# Designing a minibinder for holo-[acyl-carrier-protein] synthase

The binder covers a mixed surface on holo-[acyl-carrier-protein] synthase from Acidobacteriota, where helices, a stretch of strand and a loop present aromatic side chains among charged ones.

Target sequence: MIVGVGHDVFEVSRMEAELRLEGPPVRDELFTQGEIAYCEAKRYPARHFAARFAAKEALFKALGTEVPRGQRWREVEICNEPTGKPTVLLHGWTGDLVRGRHIDAVLLSLSHTAELAAATVVLESREAGTPTGER

Starting 72-residue binder: DIKEYLKLAKKYKDKDPKKAEEYLEKADDLIFEGKGVTTDILFEYIRLVVSLPSFYENKDERLQRKLKKLKQ

Co-folded model of the target and the binder:
């Protein structure tokens, strides 16, 4: 049963600009060290960073407006299977929230061009209606 | 208004960092509540956080305290 859907699009050029600024890097606030290592190994790092940011935003949108927001981007970690397929690993409070809502799968689709990155997140639960079934 | 607090924090960033942090804390509270949070607001917030060293150093601890209060 689908219990949440989120979508986000982000400009690669904006991500590139944000990553170039001096001082303590915005990069480290938005991304885990594993994500940074992955993206920086790519031919066009900003495209991969932009896609990951879009994925995190899509996840938060899928979780809904009742979820406290802000500074938890590193709790949503985009990982890749050996095949290159992206997956989501959740940490901390965000991970606890997802488990507490009995969300059994977080499905992710990513794409990007030189100009845009897009992400869609689908949340699935085997217990149809149960997390908000106390409704 | 998150935008107004961010504007004030930016105004005082170099003149009076302590005052800038006070405004940034107010913005942080509203962002935590999730009201009116856009991508543009989030990037401006992040930029101010990383530009204010003492605020940045305490960010994770501040967030954890707020999360504990929600569970109570």
């Amino acid at each position: 049963m689908i219990v949440g859907v989120g979508h986000d699009v982000f400009e690669v050029s904006r991500m590139e600009a944000e990553l170039r600024l001096e001082g303590p890097p915005v990069r480290d606030e938005l991304f885990t060290q594993g994500e940074i290592a992955y993206c920086e190994a790519k031919r066009y790092p900003a495209r991969h960073f932009a896609a990951r940011f879009a994925a995190k935003e899509a996840l938060f949108k899928a979780l809904g407006t009742e979820v406290p927001r802000g500074q938890r981007w590193r709790e949503v970690e985009i990982c890749n299977e050996p095949t290159g397929k992206p997956t989501v690993l959740l940490h901390g409070w965000t991970g606890d929230l997802v488990r507490g809502r009995h969300i059994d799968a977080v499905l992710l689709s990513l794409s990007h061009t030189a100009e845009l990155a897009a992400a869609t997140v689908v949340l699935e639960s085997r217990e149809a209606g149960t997390p908000t079934g106390e409704r | 208004d998150i935008k107004e607090y961010l504007k004030l924090a930016k105004k005082y960033k170099d003149k009076d960092p302590k005052k800038a942090e006070e405004y940034l804390e107010k913005a942080d509270d509203l962002i935590f509540e999730g009201k009116g949070v856009t991508t543009d607001i989030l990037f401006e917030y992040i930029r101010l956080v990383v530009s204010l060293p003492s605020f940045y150093e305490n960010k994770d601890e501040r967030l954890q305290r707020k999360l504990k209060k929600l569970k109570q």

All structures and binding effects here come from computation rather than experiment. Each variant edits the working design, meaning the best binder so far.

## 1. Lys59→Val

Q: Binder Lys59 forms a salt bridge with target Glu29. What does Lys59→Val do?

A: Predicted affinity is lower. The model cannot place this variant reliably, but a short, uncharged valine could not keep the bridge, which may explain the loss.

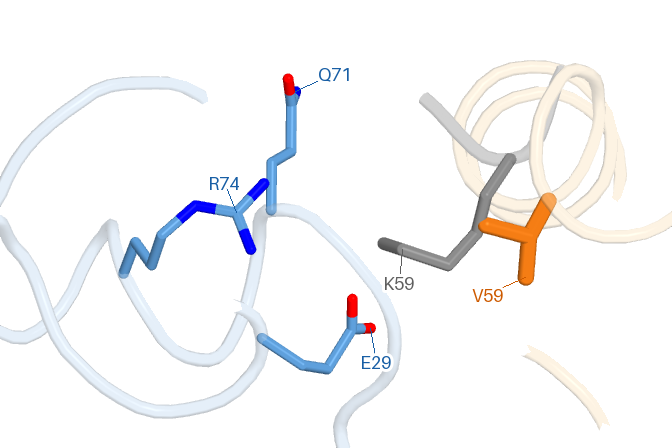
Lys59→Val near target Glu29, Gln71 and Arg74, with the old side chain gray, the new one orange and target residues blue. Dashes in these pictures mark polar contacts in a single prediction; only those that persist from model to model count as bonds in the text.

## 2. Leu67→Val

Q: Binder Leu67 rests against target Trp93. How does Leu67→Val fare?

A: It ranks worse, and its binding geometry is uncertain. Valine is still hydrophobic but may be too short to reach the tryptophan ring.

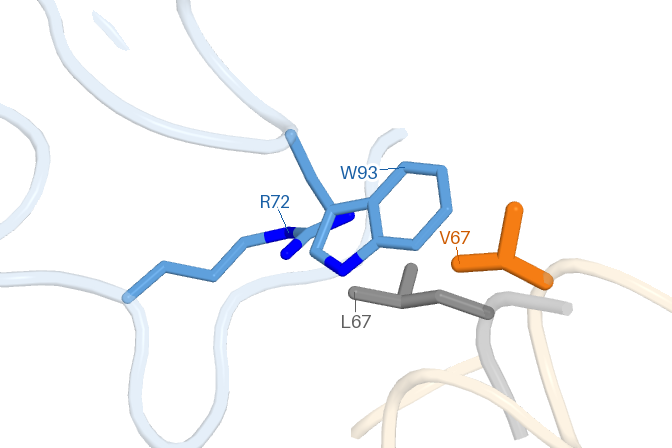
Leu67→Val beside target Arg72 and Trp93.

## 3. Edits at 40, 43, 47 and 59

Q: Binder Asp40, Arg47 and Lys59 pair with target Arg14, Glu18 and Glu29, respectively, while binder Phe43 lies against target Phe10 and Phe53. What follows from Asp40→Glu, Phe43→Gln, Arg47→Tyr and Lys59→Arg together?

A: The combination is computed to be unfavorable. No dependable structure emerges, and the four effects cannot be separated here.

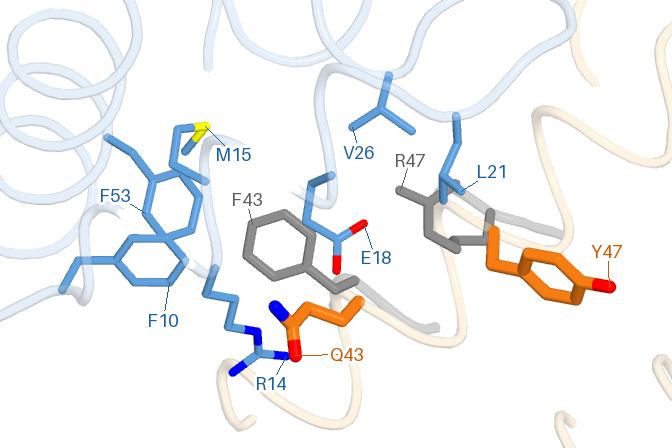
Phe43→Gln and Arg47→Tyr, overlaid on the earlier pose near target Phe10, Glu18 and Phe53.

## 4. Phe43→Gln

Q: Binder Phe43 nestles among target Phe10, Arg14, Glu18, Leu30 and Phe53. What about Phe43→Gln alone?

A: The edit is predicted to be deleterious. The new contacts are unresolved, but a polar amide is probably a poor substitute for a ring among hydrophobic neighbors.

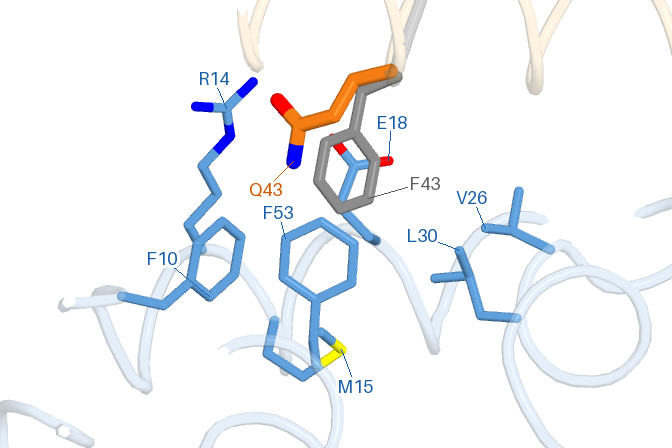
Phe43→Gln, overlaid on the earlier pose near target Phe10, Leu30 and Phe53.

## 5. Arg47→Asn

Q: Binder Arg47 forms a salt bridge with target Glu18 and touches target Leu21. What happens with Arg47→Asn?

A: The variant is less likely to bind, by the model, and has no clear placement. Asparagine may lack the reach and charge to engage that glutamate.

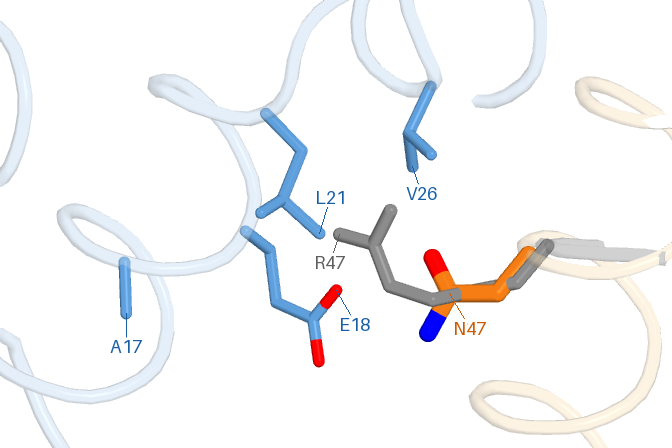
Arg47→Asn, overlaid on the earlier pose near target Glu18 and Leu21.

## 6. Ile31→Glu

Q: Binder Ile31 grazes target Arg69 and Gln71. How does Ile31→Glu compare?

A: It ranks about the same and is not kept. Glutamate only brushes target Gly70 and Gln71, suggesting that neither side chain contributes much.

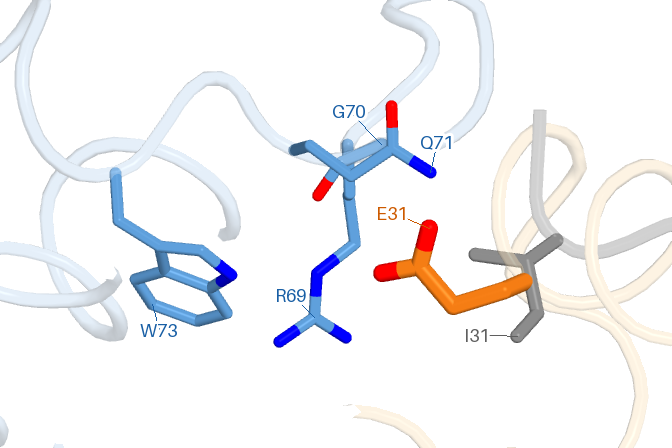
Ile31→Glu beside target Arg69, Gly70 and Gln71.

## 7. Leu42→Glu

Q: Binder Leu42 leans on target Trp73. What does Leu42→Glu do?

A: Predicted affinity is higher, and this becomes the working design. Glutamate keeps the tryptophan contact and adds a salt bridge to target Arg69, which plausibly outweighs repulsion from nearby target Glu57.

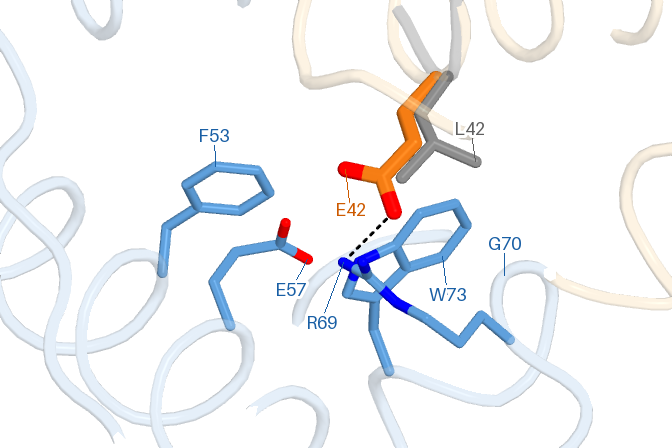
Leu42→Glu among target Glu57, Arg69 and Trp73.

## 8. Val37→Pro

Q: Val37, in a binder loop, has no lasting contact with the target. What is the effect of Val37→Pro?

A: The variant ranks worse. Proline skims target Arg69, while binder Tyr56 and Leu70 lose their packing against target Glu29 and Trp93, respectively. A stiffer loop may shift how the helices sit.

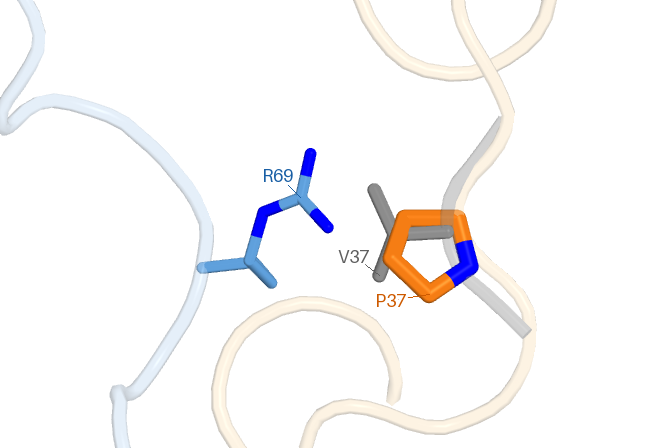
Val37→Pro near target Arg69.

## 9. Leu63→Phe

Q: Leu63, in the binder's fourth helix, touches target Gln71. How does Leu63→Phe fare?

A: The edit is predicted to be beneficial and joins the working design. The ring lies against target Arg72 and Trp93, and binder Asp60 gains a salt bridge to that arginine. The broader aromatic surface probably compensates for contacts lost at target Gln71.

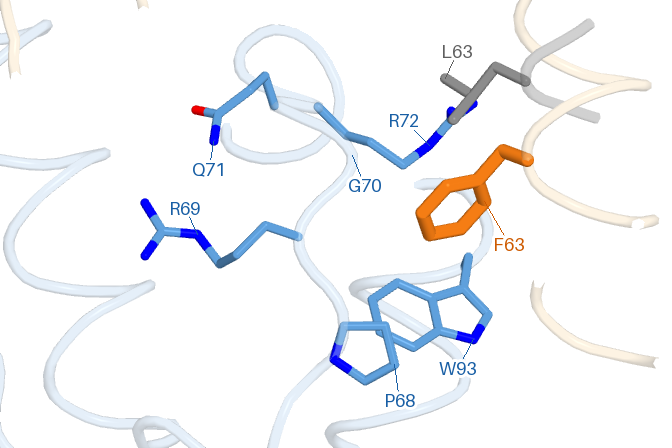
Leu63→Phe near target Gln71, Arg72 and Trp93.

## 10. Phe43→Tyr

Q: Binder Phe43 now contacts target Phe10, Glu18, Leu30 and Phe53. What happens when Phe43→Tyr adds a hydroxyl?

A: Predicted affinity is far lower, with no trustworthy model of the complex. The pocket may offer the hydroxyl neither room nor a hydrogen-bond partner, so aromatic character alone seems insufficient.

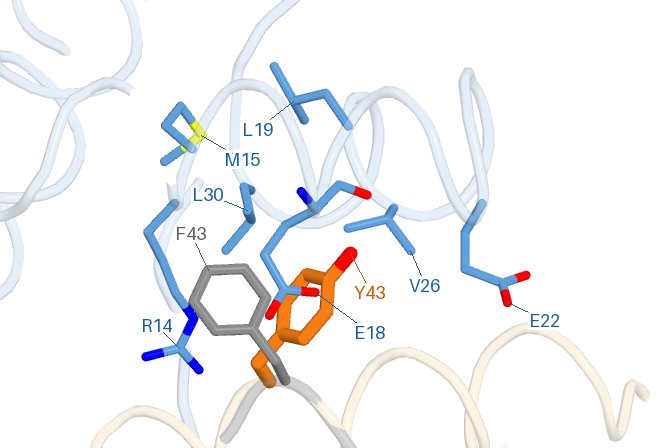
Phe43→Tyr, overlaid on the earlier pose near target Met15, Glu18 and Leu30.

## 11. Edits at 34, 39, 47 and 67

Q: Binder Gly34 grazes target Arg69, and binder Thr39 touches target Phe10. Binder Arg47 pairs with target Glu18, and binder Leu67 meets target Pro68 and Trp93. What do Gly34→Gln, Thr39→Tyr, Arg47→Tyr and Leu67→Met do together?

A: They rank far worse. The tyrosines hydrogen-bond to target Asp8 and Glu18, but the salt bridge to the latter disappears, and target Arg69 loses a salt bridge and a backbone hydrogen bond. These losses may matter, though no single edit can be blamed.

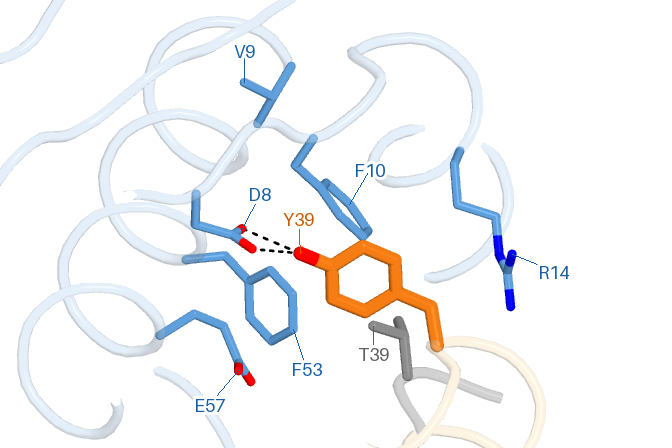
Thr39→Tyr among target Asp8, Phe10, Phe53 and Glu57.

## 12. Edits at 40, 43, 59 and 63

Q: Binder Asp40 and Lys59 pair with target Arg14 and Glu29, while binder Phe43 and Phe63 sit by target Phe53 and Trp93, respectively. What about Asp40→Glu, Phe43→Leu, Lys59→Leu and Phe63→Ser?

A: This set is computed to be unfavorable. Both salt bridges go, binder Leu43 misses target Leu30, and binder Ser63 trades ring packing for a hydrogen bond to target Gln71. Any of these changes could contribute.

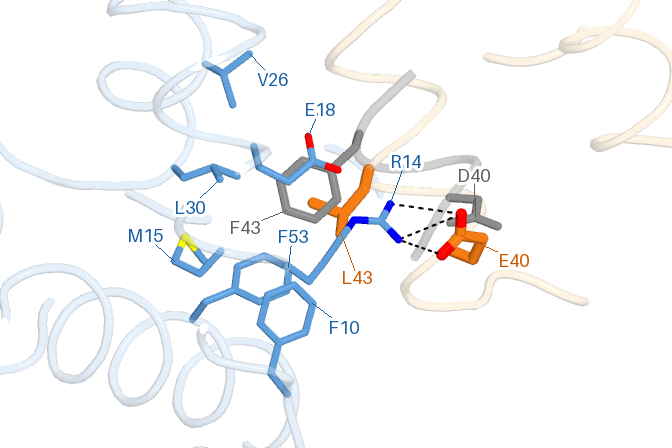
Phe43→Leu and Asp40→Glu near target Phe10, Arg14 and Phe53.

## 13. Glu42→Lys

Q: Binder Glu42 pairs with target Arg69, close to target Glu57 and Trp73. What does the charge reversal Glu42→Lys do?

A: It is predicted to be neutral, so glutamate stays. Lysine retains the tryptophan contact and bridges to target Glu57 instead. With both charges nearby, either sign apparently finds a partner.

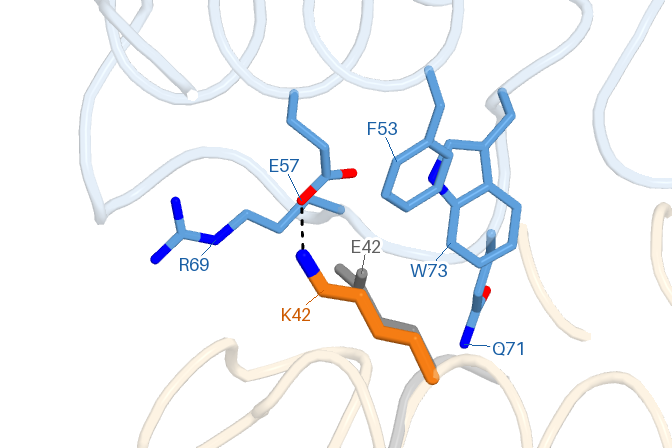
Glu42→Lys among target Glu57, Arg69 and Trp73.

## 14. Arg47→Lys

Q: Binder Arg47 bridges to target Glu18 and now touches target Glu22. How does Arg47→Lys compare?

A: Predicted affinity is far higher, and the edit is carried forward. Lysine rests against target Glu18 without a salt bridge, which does not explain the gain. The binder may settle differently: its Thr39 now hydrogen-bonds to target Asp8, and its Val37 meets target Arg69.

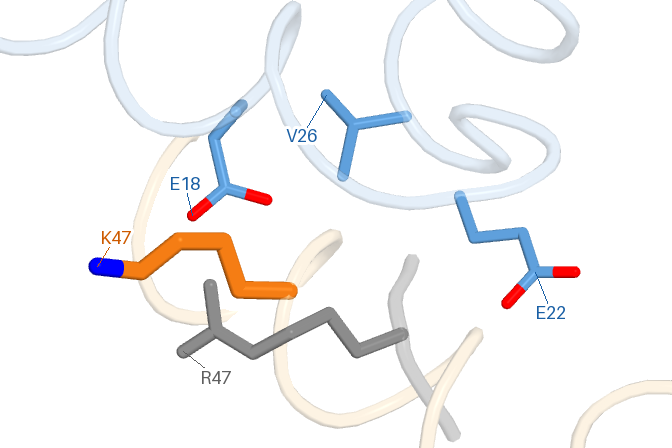
Arg47→Lys beside target Glu18, Glu22 and Val26.

## 15. Tyr56→Lys

Q: Binder Tyr56 lies against target Glu29 and hydrogen-bonds to it. What follows from Tyr56→Lys?

A: The ranking hardly moves, and the working design stands. Lysine keeps the packing without the hydrogen bond, suggesting that this bond adds little.

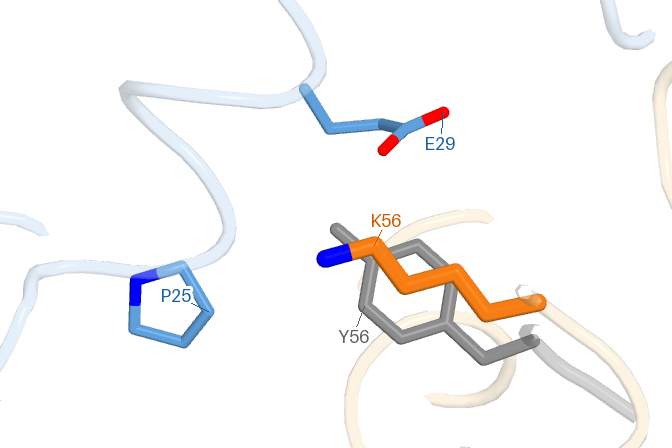
Tyr56→Lys near target Pro25 and Glu29.

## 16. Edits at 42, 51, 56 and 70

Q: Binder Glu42 sits among target Glu57, Arg69 and Trp73, while binder Ser51 has no persistent partner. Binder Tyr56 and Leu70 touch target Glu29 and Pro68, respectively. How do Glu42→Met, Ser51→Ala, Tyr56→Lys and Leu70→Lys fare?

A: The variant is more likely to bind, by the model, and becomes the working design. Binder Met42 packs against the same three neighbors, and binder Ala51 stays clear. Binder Lys56 forms a salt bridge with target Glu29, and binder Lys70 hydrogen-bonds to the backbone of target Glu66. Relief of repulsion at target Glu57 may help, but the gain belongs to the set.

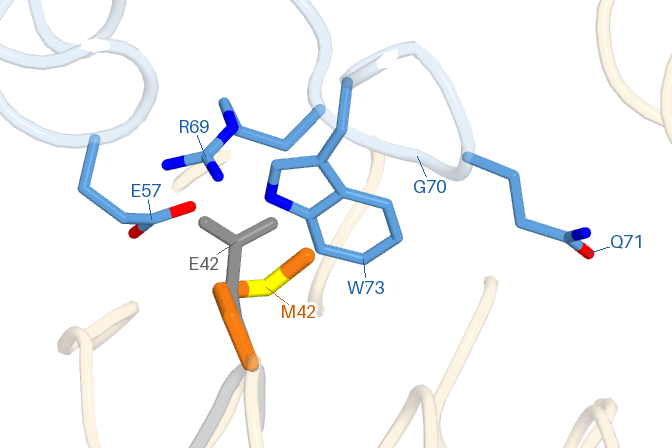
Glu42→Met among target Glu57, Arg69 and Trp73.

## 17. Thr39→Lys

Q: Binder Thr39 hydrogen-bonds to target Asp8 and touches target Phe10, Phe53 and Glu57. What does Thr39→Lys do?

A: It is computed to be strongly unfavorable. Lysine forms a salt bridge with target Asp8 but approaches target Lys61, and binder Phe43 and Glu44 lose contacts with target Arg14. Repulsion and extra bulk probably outweigh the new pairing.

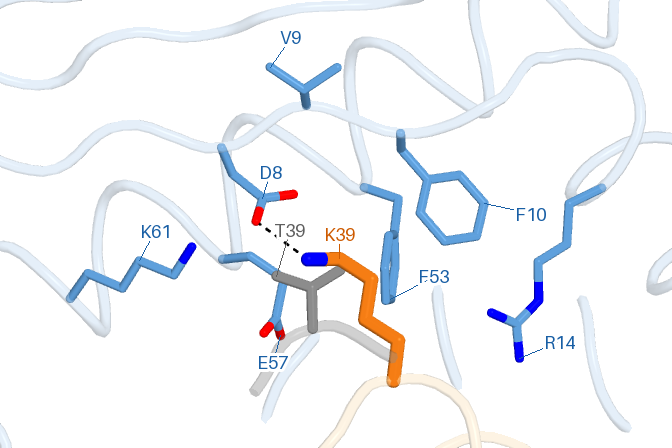
Thr39→Lys near target Asp8, Phe10, Phe53 and Lys61.

## 18. Edits at 42, 56, 62 and 63

Q: Binder Met42 contacts target Glu57, Arg69 and Trp73, and binder Lys56 pairs with target Glu29. Binder Arg62 hydrogen-bonds to target Gln71, and binder Phe63 meets target Pro68, Arg72 and Trp93. What about Met42→Leu, Lys56→Ala, Arg62→Trp and Phe63→Leu?

A: Predicted affinity is much lower. Binder positions 56 and 62 disengage, and the new leucines miss target Trp73 and Trp93. The cost may be spread over several edits.

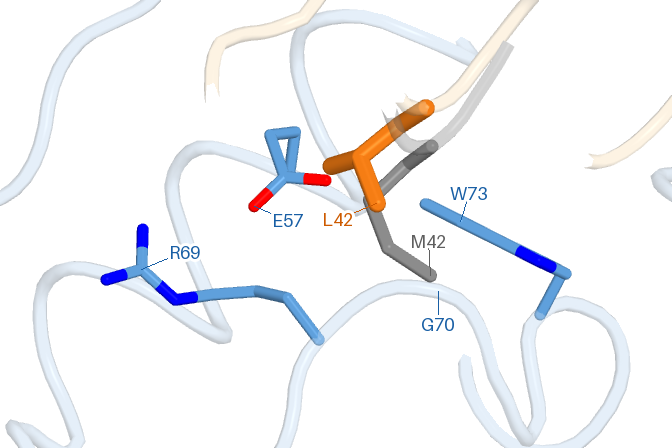
Met42→Leu beside target Glu57, Arg69 and Trp73.

## 19. Asp40→Glu

Q: Binder Asp40 forms a salt bridge with target Arg14. How does Asp40→Glu fare alone?

A: It is predicted to be neutral and is not adopted. Glutamate scarcely contacts the arginine, so this bridge seems dispensable, perhaps because binder Glu44 also pairs with it.

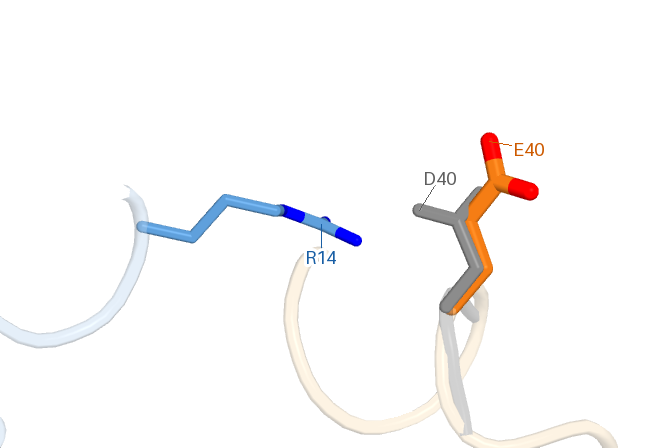
Asp40→Glu beside target Arg14.

## What the predictions favor

Variant 16 is the best overall, ranking far better than the start with a confidently predicted interface. Its net edits are Leu42→Met, Arg47→Lys, Ser51→Ala, Tyr56→Lys, Leu63→Phe and Leu70→Lys.

Final sequence: DIKEYLKLAKKYKDKDPKKAEEYLEKADDLIFEGKGVTTDIMFEYIKLVVALPSFKENKDERFQRKLKKKKQ

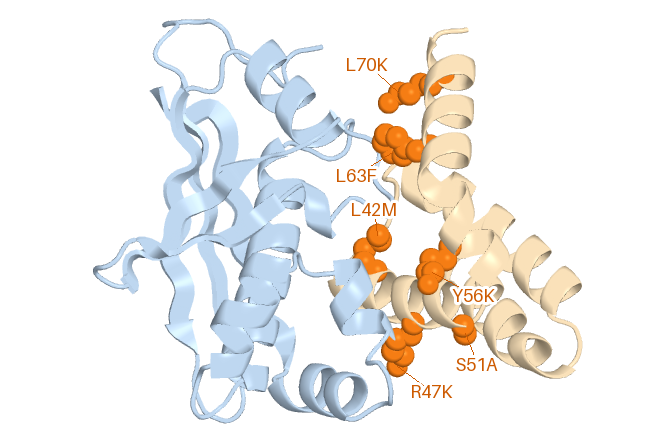
The final complex, with the target pale blue, the binder pale orange and side chains that differ from the start as orange spheres.

The binder's third and fourth helices carry most of the modelled interface. On the third, the predictions favor a small hydrogen-bonding threonine at 39, phenylalanine at 43 against target Phe10 and Phe53, and lysine over arginine at 47. Position 42 suits a flexible side chain that reaches target Trp73 and its charged neighbors: glutamate and lysine rank alike, and methionine appears in the best combination.

On the fourth helix, they favor phenylalanine at 63 and leucine at 67 against target Trp93, with lysine at 59 facing target Glu29. The binder's lysines at 56 and 70 are favored only as part of a group, while positions 31 and 40 tolerate glutamate.

The predictions argue against polar groups at binder position 43, lysine at 39, proline at 37, and shortening to asparagine at 47 or valine at 59 or 67.